# Designing a minibinder against a STAS/SEC14 domain-containing protein

The target is a STAS/SEC14 domain-containing protein from Anaerolineae.

Target sequence: MAVESKWLIGNAVILQRVEGGMDVDTLRFTAKTIIDMVEQSKRPLVHHLLDLRQCQTMPLNVRVMSKNLFEPLRHPHFGWSVIIADHDKVTMSVLSMALQINKIRFRLVSKPEEAVAFLQKQDAALPLMNINDVITFCQPAIANR

Starting 77-residue minibinder: NKLKEEIEKLIKIFIDFIIDEIKDIIDKVDDDDDDDDDDDDAVDELKYIIKIAIRILKNVVKGDLEIWSFDVDFFLQ

Predicted structure:
């Protein structure tokens, strides 16, 4: 299990990828990393691109997902959470429930291209994102090159 | 039949969560009856949770993609 994080556009967009199983410790670490980066950014809004396609298992429990991942993201400078996921309907619905009860602005997409397009539509002030940087980061085992 | 199993599993997950939230509200209300604002906020939050659960379940039954995004203007109502 690994959580990888970087800035995609200076201090404007957080790019994260989670691989393996997502347990409570992974949820908390993911959230802490996001909030630390949001606070370092000092921008009015910091957006989030999260790739969960390599995350094989997630807790199917609304309270666990809400308390450990999404409640911490209720931050005045946290913008959109755009999540790349292709899991089954039950998993996607638990994600959606946990996000909505925490009033997080979010979009679930299946491809990195959709995530980039959505963010640029929602925040016209964003610099142009290099989609190849997103695709390269989101590919498993290709971070070396 | 596969969809039925998914809906049943999802209903159980959401109901278990809602019951836990109700239990927490009952425990908090028992502690202090003097603060009516806290009681109203807890009931309002439970109402939103239930509305969201029903909306998600409806969208899963219909195969609608609406469960995949959230309108930010909804927070201001």
């Amino acid at each position: 299990m690994a959580v990888e994080s970087k800035w995609l556009i200076g201090n404007a967009v957080i790019l994260q990828r989670v691989e393996g199983g997502m347990d409570v410790d992974t949820l908390r670490f993911t959230a802490k990393t996001i909030i630390d980066m949001v606070e370092q950014s000092k921008r009015p809004l910091v957006h989030h691109l999260l790739d969960l396609r390599q995350c094989q298992t997630m807790p199917l429990n609304v309270r666990v997902m809400s308390k450990n991942l999404f409640e911490p993201l209720r931050h005045p400078h946290f913008g959109w959470s755009v999540i790349i996921a292709d899991h089954d309907k039950v998993t996607m619905s638990v994600l959606s429930m946990a996000l909505q009860i925490n009033k997080i602005r979010f979009r679930l997409v299946s491809k990195p291209e959709e995530a980039v397009a959505f963010l640029q539509k929602q925040d016209a002030a964003l610099p142009l994102m290099n989609i190849n940087d997103v695709i390269t980061f989101c590919q498993p085992a290709i971070a070396n090159r | 039949n596969k969809l039925k199993e998914e809906i049943e599993k999802l209903i159980k997950i959401f109901i278990d969560f809602i019951i836990d939230e109700i239990k927490d509200i009952i425990d908090k209300v028992d502690d202090d009856d003097d603060d009516d604002d806290d009681d109203d906020d807890a009931v309002d939050e439970l109402k939103y949770i239930i509305k969201i659960a029903i909306r998600i379940l409806k969208n899963v039954v219909k195969g609608d993609l609406e469960i995949w995004s959230f309108d930010v203007d909804f927070f201001l109502q």

The site centres on a target helix bearing Val90, Met97 and Ile101, with Val62 and Arg63 on one side and the Phe106–Leu108 strand on the other. Two binder helices cover the helical surface, and a binder loop pairs with the strand. All structures and binding effects described here are computed, not measured.

## The third helix and its contact with target Lys103

The first trial combines N59A and V72P, and predicted affinity increases. Binder Val72 only grazes target Arg105, whereas Pro72 rests against both Arg105 and Lys103, and binder Leu76 also reaches Lys103. Proline may suit the start of this helix, although Ala59, despite making no steady contact, could contribute. This design becomes the current lead.

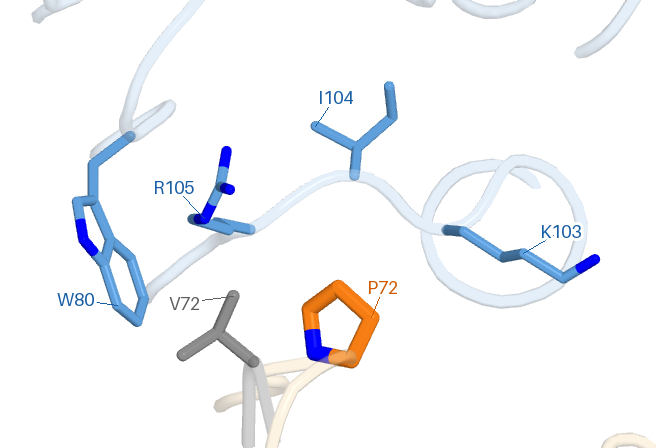
V72P beside target Lys103 and Arg105, with the old side chain gray, the new one orange and target residues blue. These views use one predicted model apiece and draw its polar contacts as dashes; the text counts only contacts that most of the models share.

## The helical face around target Met97 and Ile101

F17L, Y48S and S69R together are predicted to impair binding. Binder Phe17 spans target Val62, Arg63, Met97 and Ile101, but leucine misses Ile101. Ser48 gives up the tyrosine's packing on target Gln100, Ile101 and Lys103 and its hydrogen bond to the Gln100 backbone. Arg69 brings positive charge near target Arg107, another plausible cost.

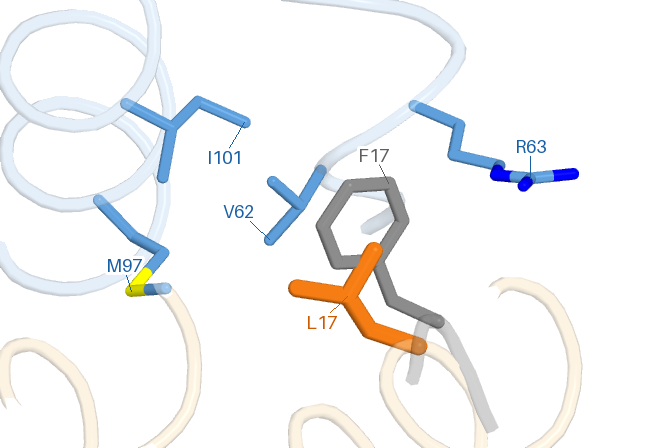
F17L among target Val62, Arg63, Met97 and Ile101.

With E21A, Y48R and V60L, the modelled interaction gets weaker. Ala21 cannot form the glutamate's salt bridge to target Arg63. Arg48 hydrogen-bonds to the target backbone but sits near the like-charged Lys103, while Leu60 simply preserves contact with target Lys89. The poorer charge pairing may be responsible.

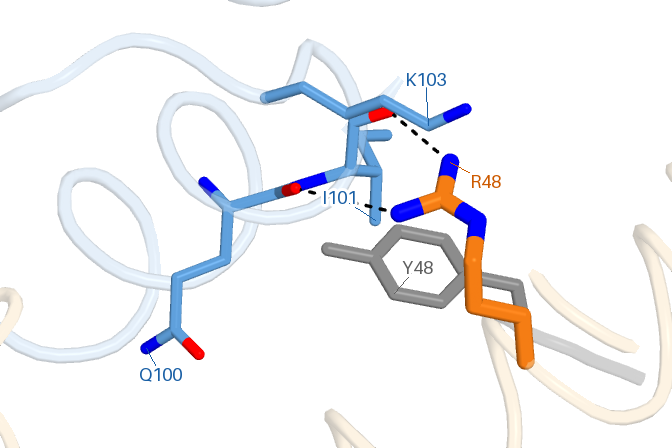
Y48R beside target Gln100, Ile101 and Lys103.

The design carrying F17I and R55H is expected to be a much weaker binder. Of the phenylalanine's four target partners, Ile17 retains only Val62, suggesting that its short, branched side chain cannot span the patch. His55 also loses the arginine's hydrogen bond to target Gln100.

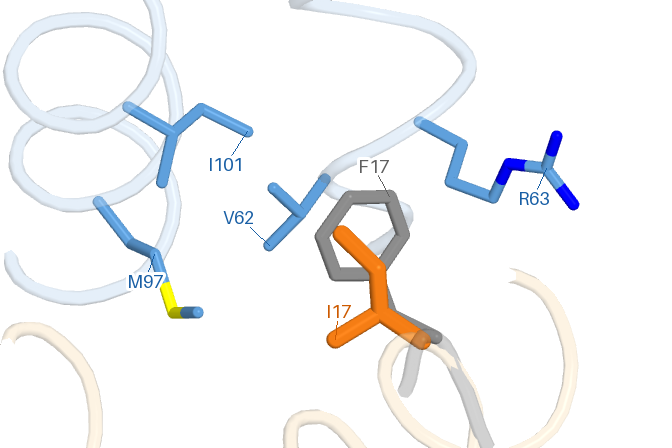
F17I among target Val62, Arg63, Met97 and Ile101.

## The loop along the target strand

Combining L10E, F17Y and F70N sharply lowers predicted affinity. No reliable bound arrangement emerges, so the new contacts are unknown. Binder Leu10 normally lies on target Val90 and Ser93, and Phe70 on target Gln100, Lys103 and Phe106; making both polar could remove important hydrophobic packing.

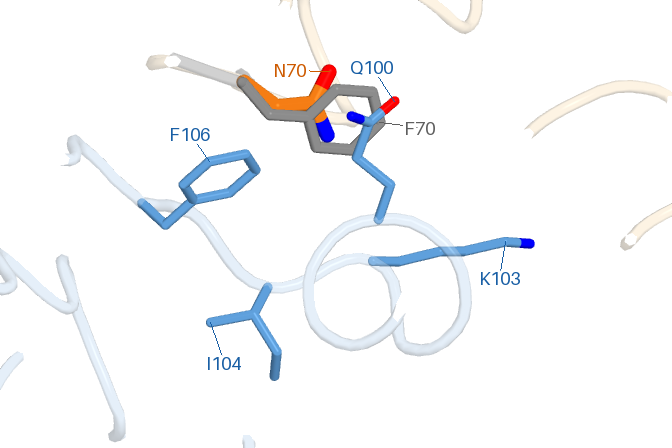
F70N with target Gln100, Lys103, Ile104 and Phe106.

L3A, E6I and F70W are expected to hurt as a set. Trp70 keeps the backbone hydrogen bond to target Phe106, but its larger ring leaves Gln100 and Lys103 for Trp80, Ile104 and Arg105. Ala3 loses a marginal contact with target Lys89, which Ile6 now touches. The added contacts apparently do not compensate.

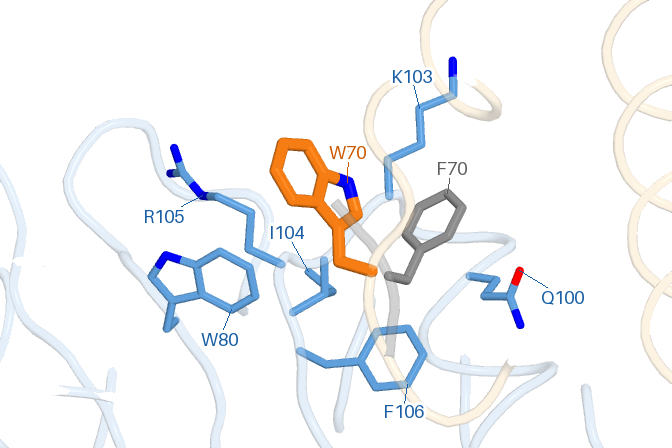
F70W near target Trp80, Gln100, Lys103 and Phe106.

The next trial pairs I56V with F70E, and predicted affinity decreases. The shorter Val56 touches target Ser93 instead of Ser96 and Met97. Glu70 contacts only target Phe106 and loses the backbone bond to it. Despite the positive target residues nearby, it forms no salt bridge.

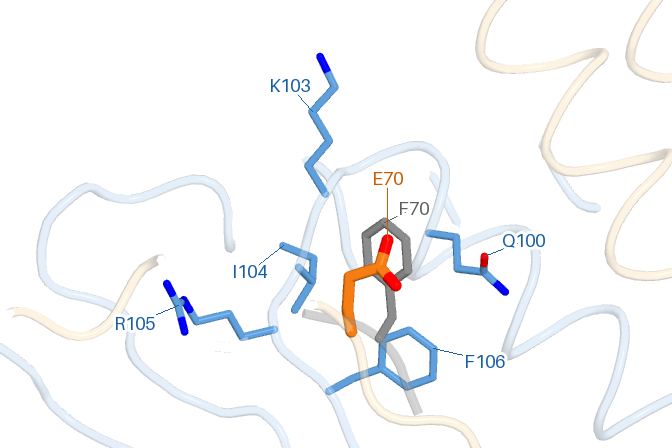
F70E near target Gln100, Lys103, Arg105 and Phe106.

## The hydrophobic centre

F17M with A53L gives a weaker modelled interaction. Like leucine, Met17 holds three of the ring's partners but misses target Ile101. Leu53 adds bulk against target Met97 without finding another partner. A new salt bridge from binder Asp20 to target Arg63 is apparently not enough to offset these changes.

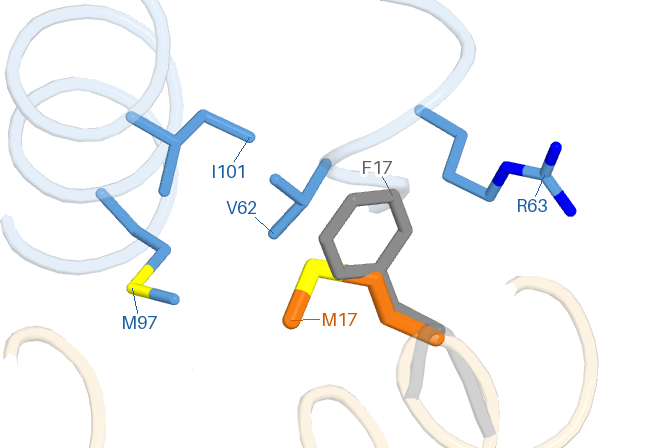
F17M among target Val62, Arg63, Met97 and Ile101.

I52V and S69T leave predicted affinity essentially unchanged, and the current lead stays. Val52 still reaches target Met97, Gln100 and Ile101, so the smaller side chain seems adequate. Thr69 exchanges serine's hydrogen bond to the target Phe106 backbone for one to Arg107, and packs against Trp80, Arg107 and Phe118.

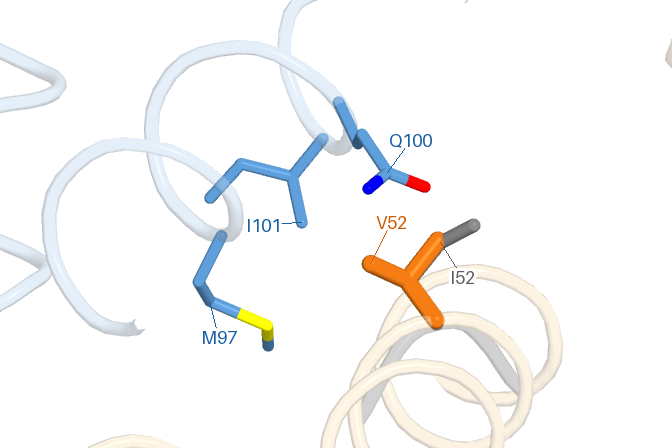
I52V against target Met97, Gln100 and Ile101.

## The loop and the neighbouring end of the second helix

D30K, W68Y and S69I are together predicted to improve binding. Ile69 trades serine's hydrogen bond for packing on target Arg107 and Phe118. Tyr68 gives up tryptophan's contacts with target Met92, Ser93 and Ser96 but keeps the packing and backbone bond at Leu108. Binder Ile56 and Glu66 newly engage target Gln100, while Lys30 has no steady partner. The loop may sit better, though no single replacement can be credited. All three carry forward in the current lead.

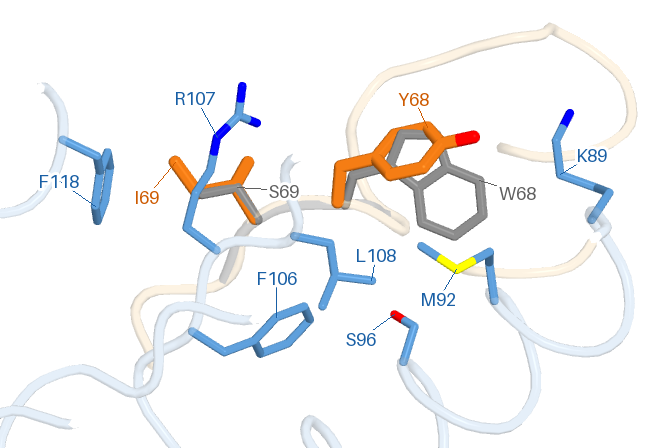
W68Y and S69I near target Met92, Ser96, Arg107, Leu108 and Phe118.

A53G, V60A and L76F yield what is expected to be a weaker binder. Gly53 hardly reaches target Met97, and binder Phe17 and Ile52 lose it too, suggesting a loosened centre. Ala60 replaces packing on target Lys89 with a backbone hydrogen bond, and Phe76 stays on target Lys103.

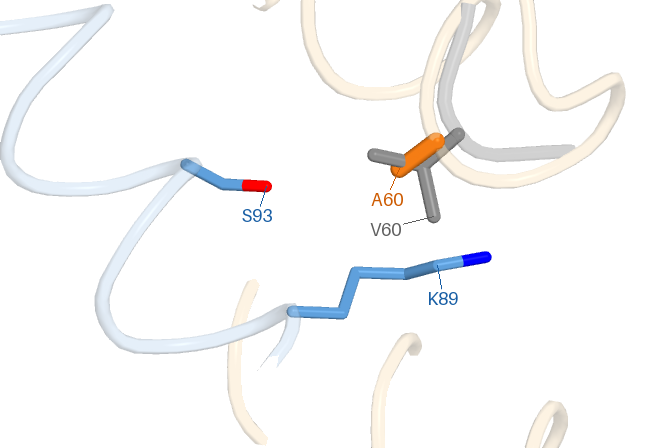
V60A beside target Lys89 and Ser93.

After D20E, I67L and I69T, the modelled interaction is about as strong, and the current lead is retained. Glu20 adds a salt bridge to target Arg63, and Leu67 adds packing on target Lys89 and Ser93. Thr69 loses target Phe118 but bonds to the Phe106 backbone. Gains and losses may cancel.

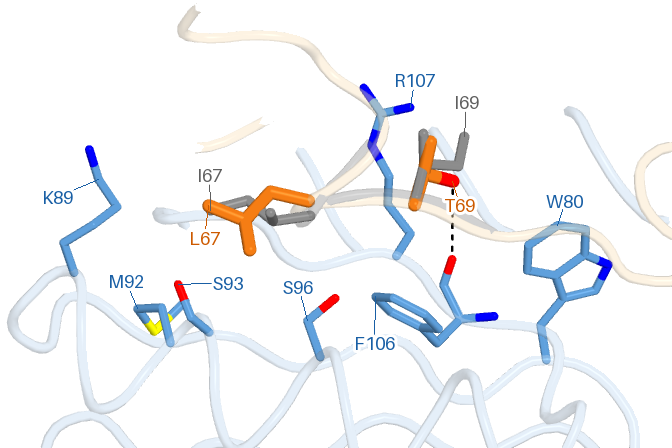
I67L and I69T near target Lys89, Ser93, Ser96, Phe106 and Arg107.

## The first helix and the target Val62 patch

Predicted affinity falls with F17Y and Y48K. Tyr17 keeps all four of phenylalanine's contacts, whereas Lys48 loses the packing and hydrogen bond of Tyr48 and approaches the positive target Lys103. Position 48 is the likelier cause, although a cost from the hydroxyl at 17 cannot be excluded.

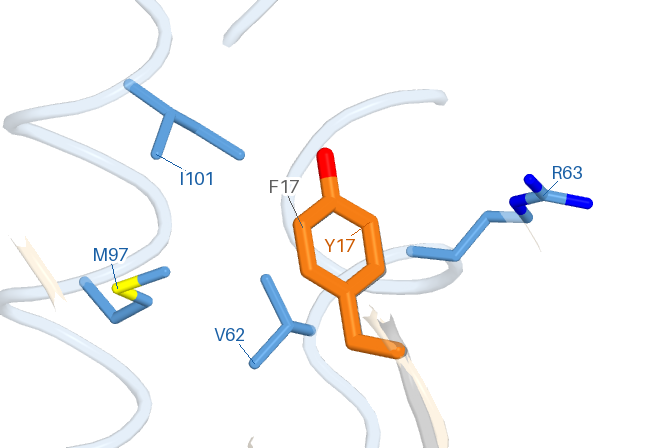
F17Y among target Val62, Arg63, Met97 and Ile101.

I13F, F14W and L76P are predicted to impair binding severely. Phe13 moves from target Val94 to Leu60 and Val90, and Trp14 adds target Ser93. Binder Glu6 and Lys9 both lose target Val90, as though the larger rings displace the first helix. Pro76 loses target Lys103 and may distort its own helix.

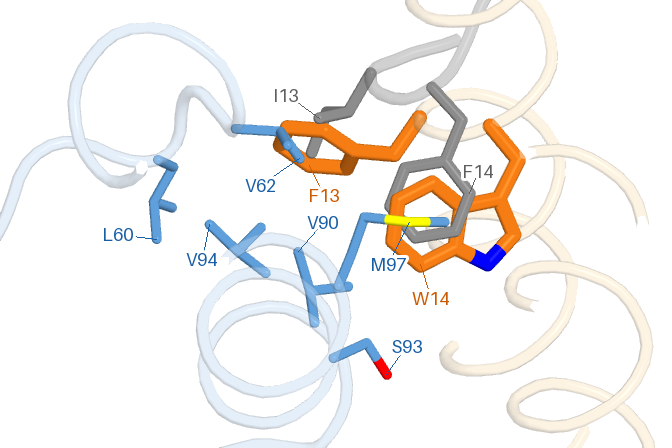
I13F and F14W near target Leu60, Val62, Val90, Val94 and Met97.

The combination of F17S, D71F and L76F is expected to hurt. Ser17 touches only target Arg63, abandoning the hydrophobic Val62, Met97 and Ile101. Phe71 and Phe76 merely keep the existing contacts with target Trp80 and Lys103, so lost packing at 17 is a plausible explanation.

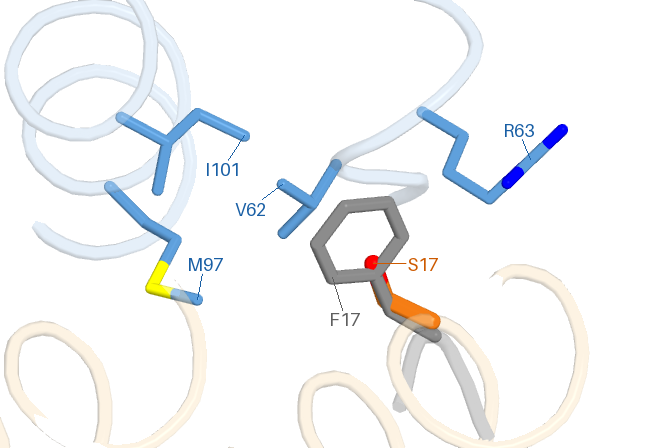
F17S among target Val62, Arg63, Met97 and Ile101.

## The rim around target Gln100

With I52M, D71N and L76M, predicted affinity decreases. Met52 and Asn71 retain their predecessors' partners, but Met76 leaves target Lys103. Binder Arg55, Ile56 and Glu66 all lose target Gln100, perhaps because the longer methionine at 52 disturbs their arrangement.

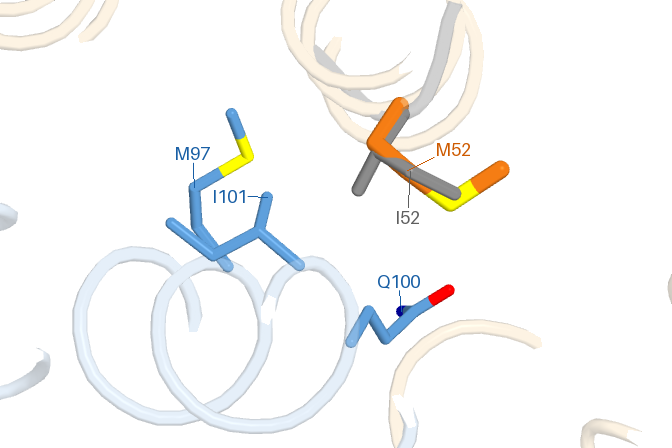
I52M against target Met97, Gln100 and Ile101.

The modelled interaction weakens under K9M, I49L and I67W. Met9 and Leu49 maintain contact with target Val90 and Ile101, respectively. Trp67 loses the backbone hydrogen bond to target Ser96 and only brushes Gln100, which also loses its bond to binder Glu66. The bulky ring may unseat the loop.

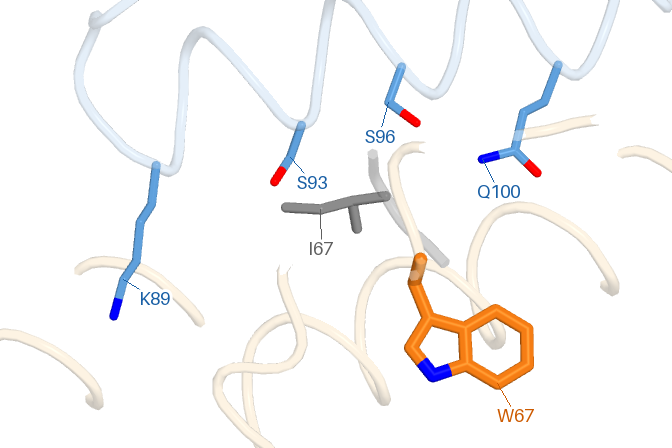
I67W near target Lys89, Ser93, Ser96 and Gln100.

F70M paired with P72L is expected to give a weaker binder. Met70 preserves the backbone bond to target Phe106 but, much like tryptophan, shifts from Gln100 and Lys103 toward Trp80 and Arg105. Leu72 loses proline's contacts with target Lys103 and Arg105, so both replacements may loosen this edge.

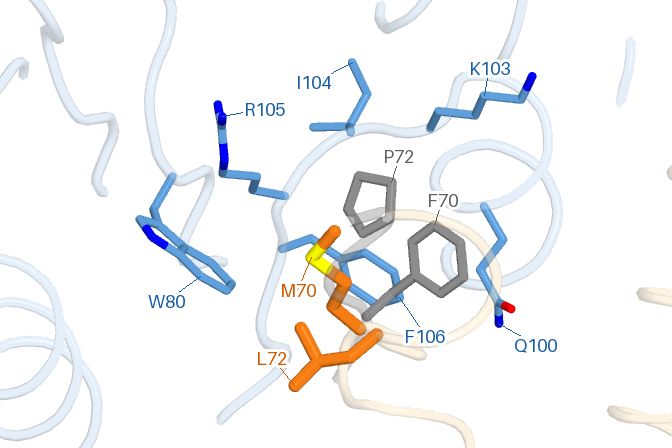
F70M and P72L near target Trp80, Gln100, Lys103, Arg105 and Phe106.

## What the target wants from a binder

The best design overall carries D30K, N59A, W68Y, S69I and V72P. It has a confidently modelled interface and is predicted to bind more strongly than the starting design.

Final sequence: NKLKEEIEKLIKIFIDFIIDEIKDIIDKVKDDDDDDDDDDDAVDELKYIIKIAIRILKAVVKGDLEIYIFDPDFFLQ

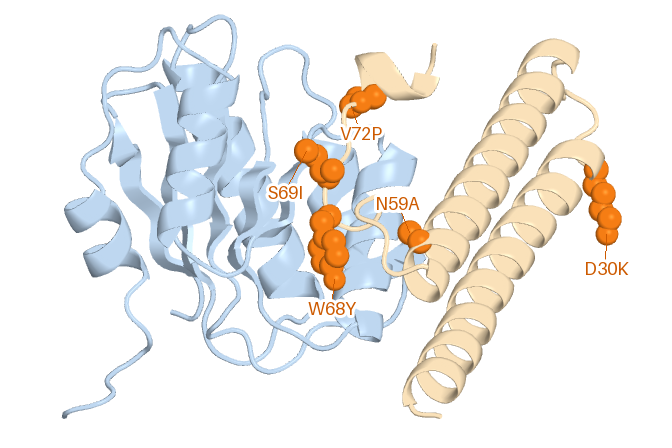
The final complex, with the target pale blue, the binder pale orange and side chains that differ from the start as orange spheres.

Because every trial combines replacements, preferences at single positions remain inferences. The predictions favor a closely fitted hydrophobic face, with binder Phe17 spanning target Val62, Met97 and Ile101. Binder Leu10, Ile13, Phe14, Ala53 and Ile56 support it, and position 52 appears to accept isoleucine or valine. At the margins, they favor Tyr48 and Arg55 against target Gln100 and acidic side chains facing target Arg63.

In the loop, the predictions favor backbone bonds from binder positions 67, 68 and 70 to target Ser96, Leu108 and Phe106. The preferred side chains are aliphatic at 67, aromatic at 68, isoleucine or possibly threonine at 69, and phenylalanine at 70, followed by Pro72 and Leu76 against target Lys103. They disfavor positive charge at binder positions 48 and 69, smaller or non-aromatic side chains at 17, polar ones at 70, and oversized rings at 13, 14, 67 and 70.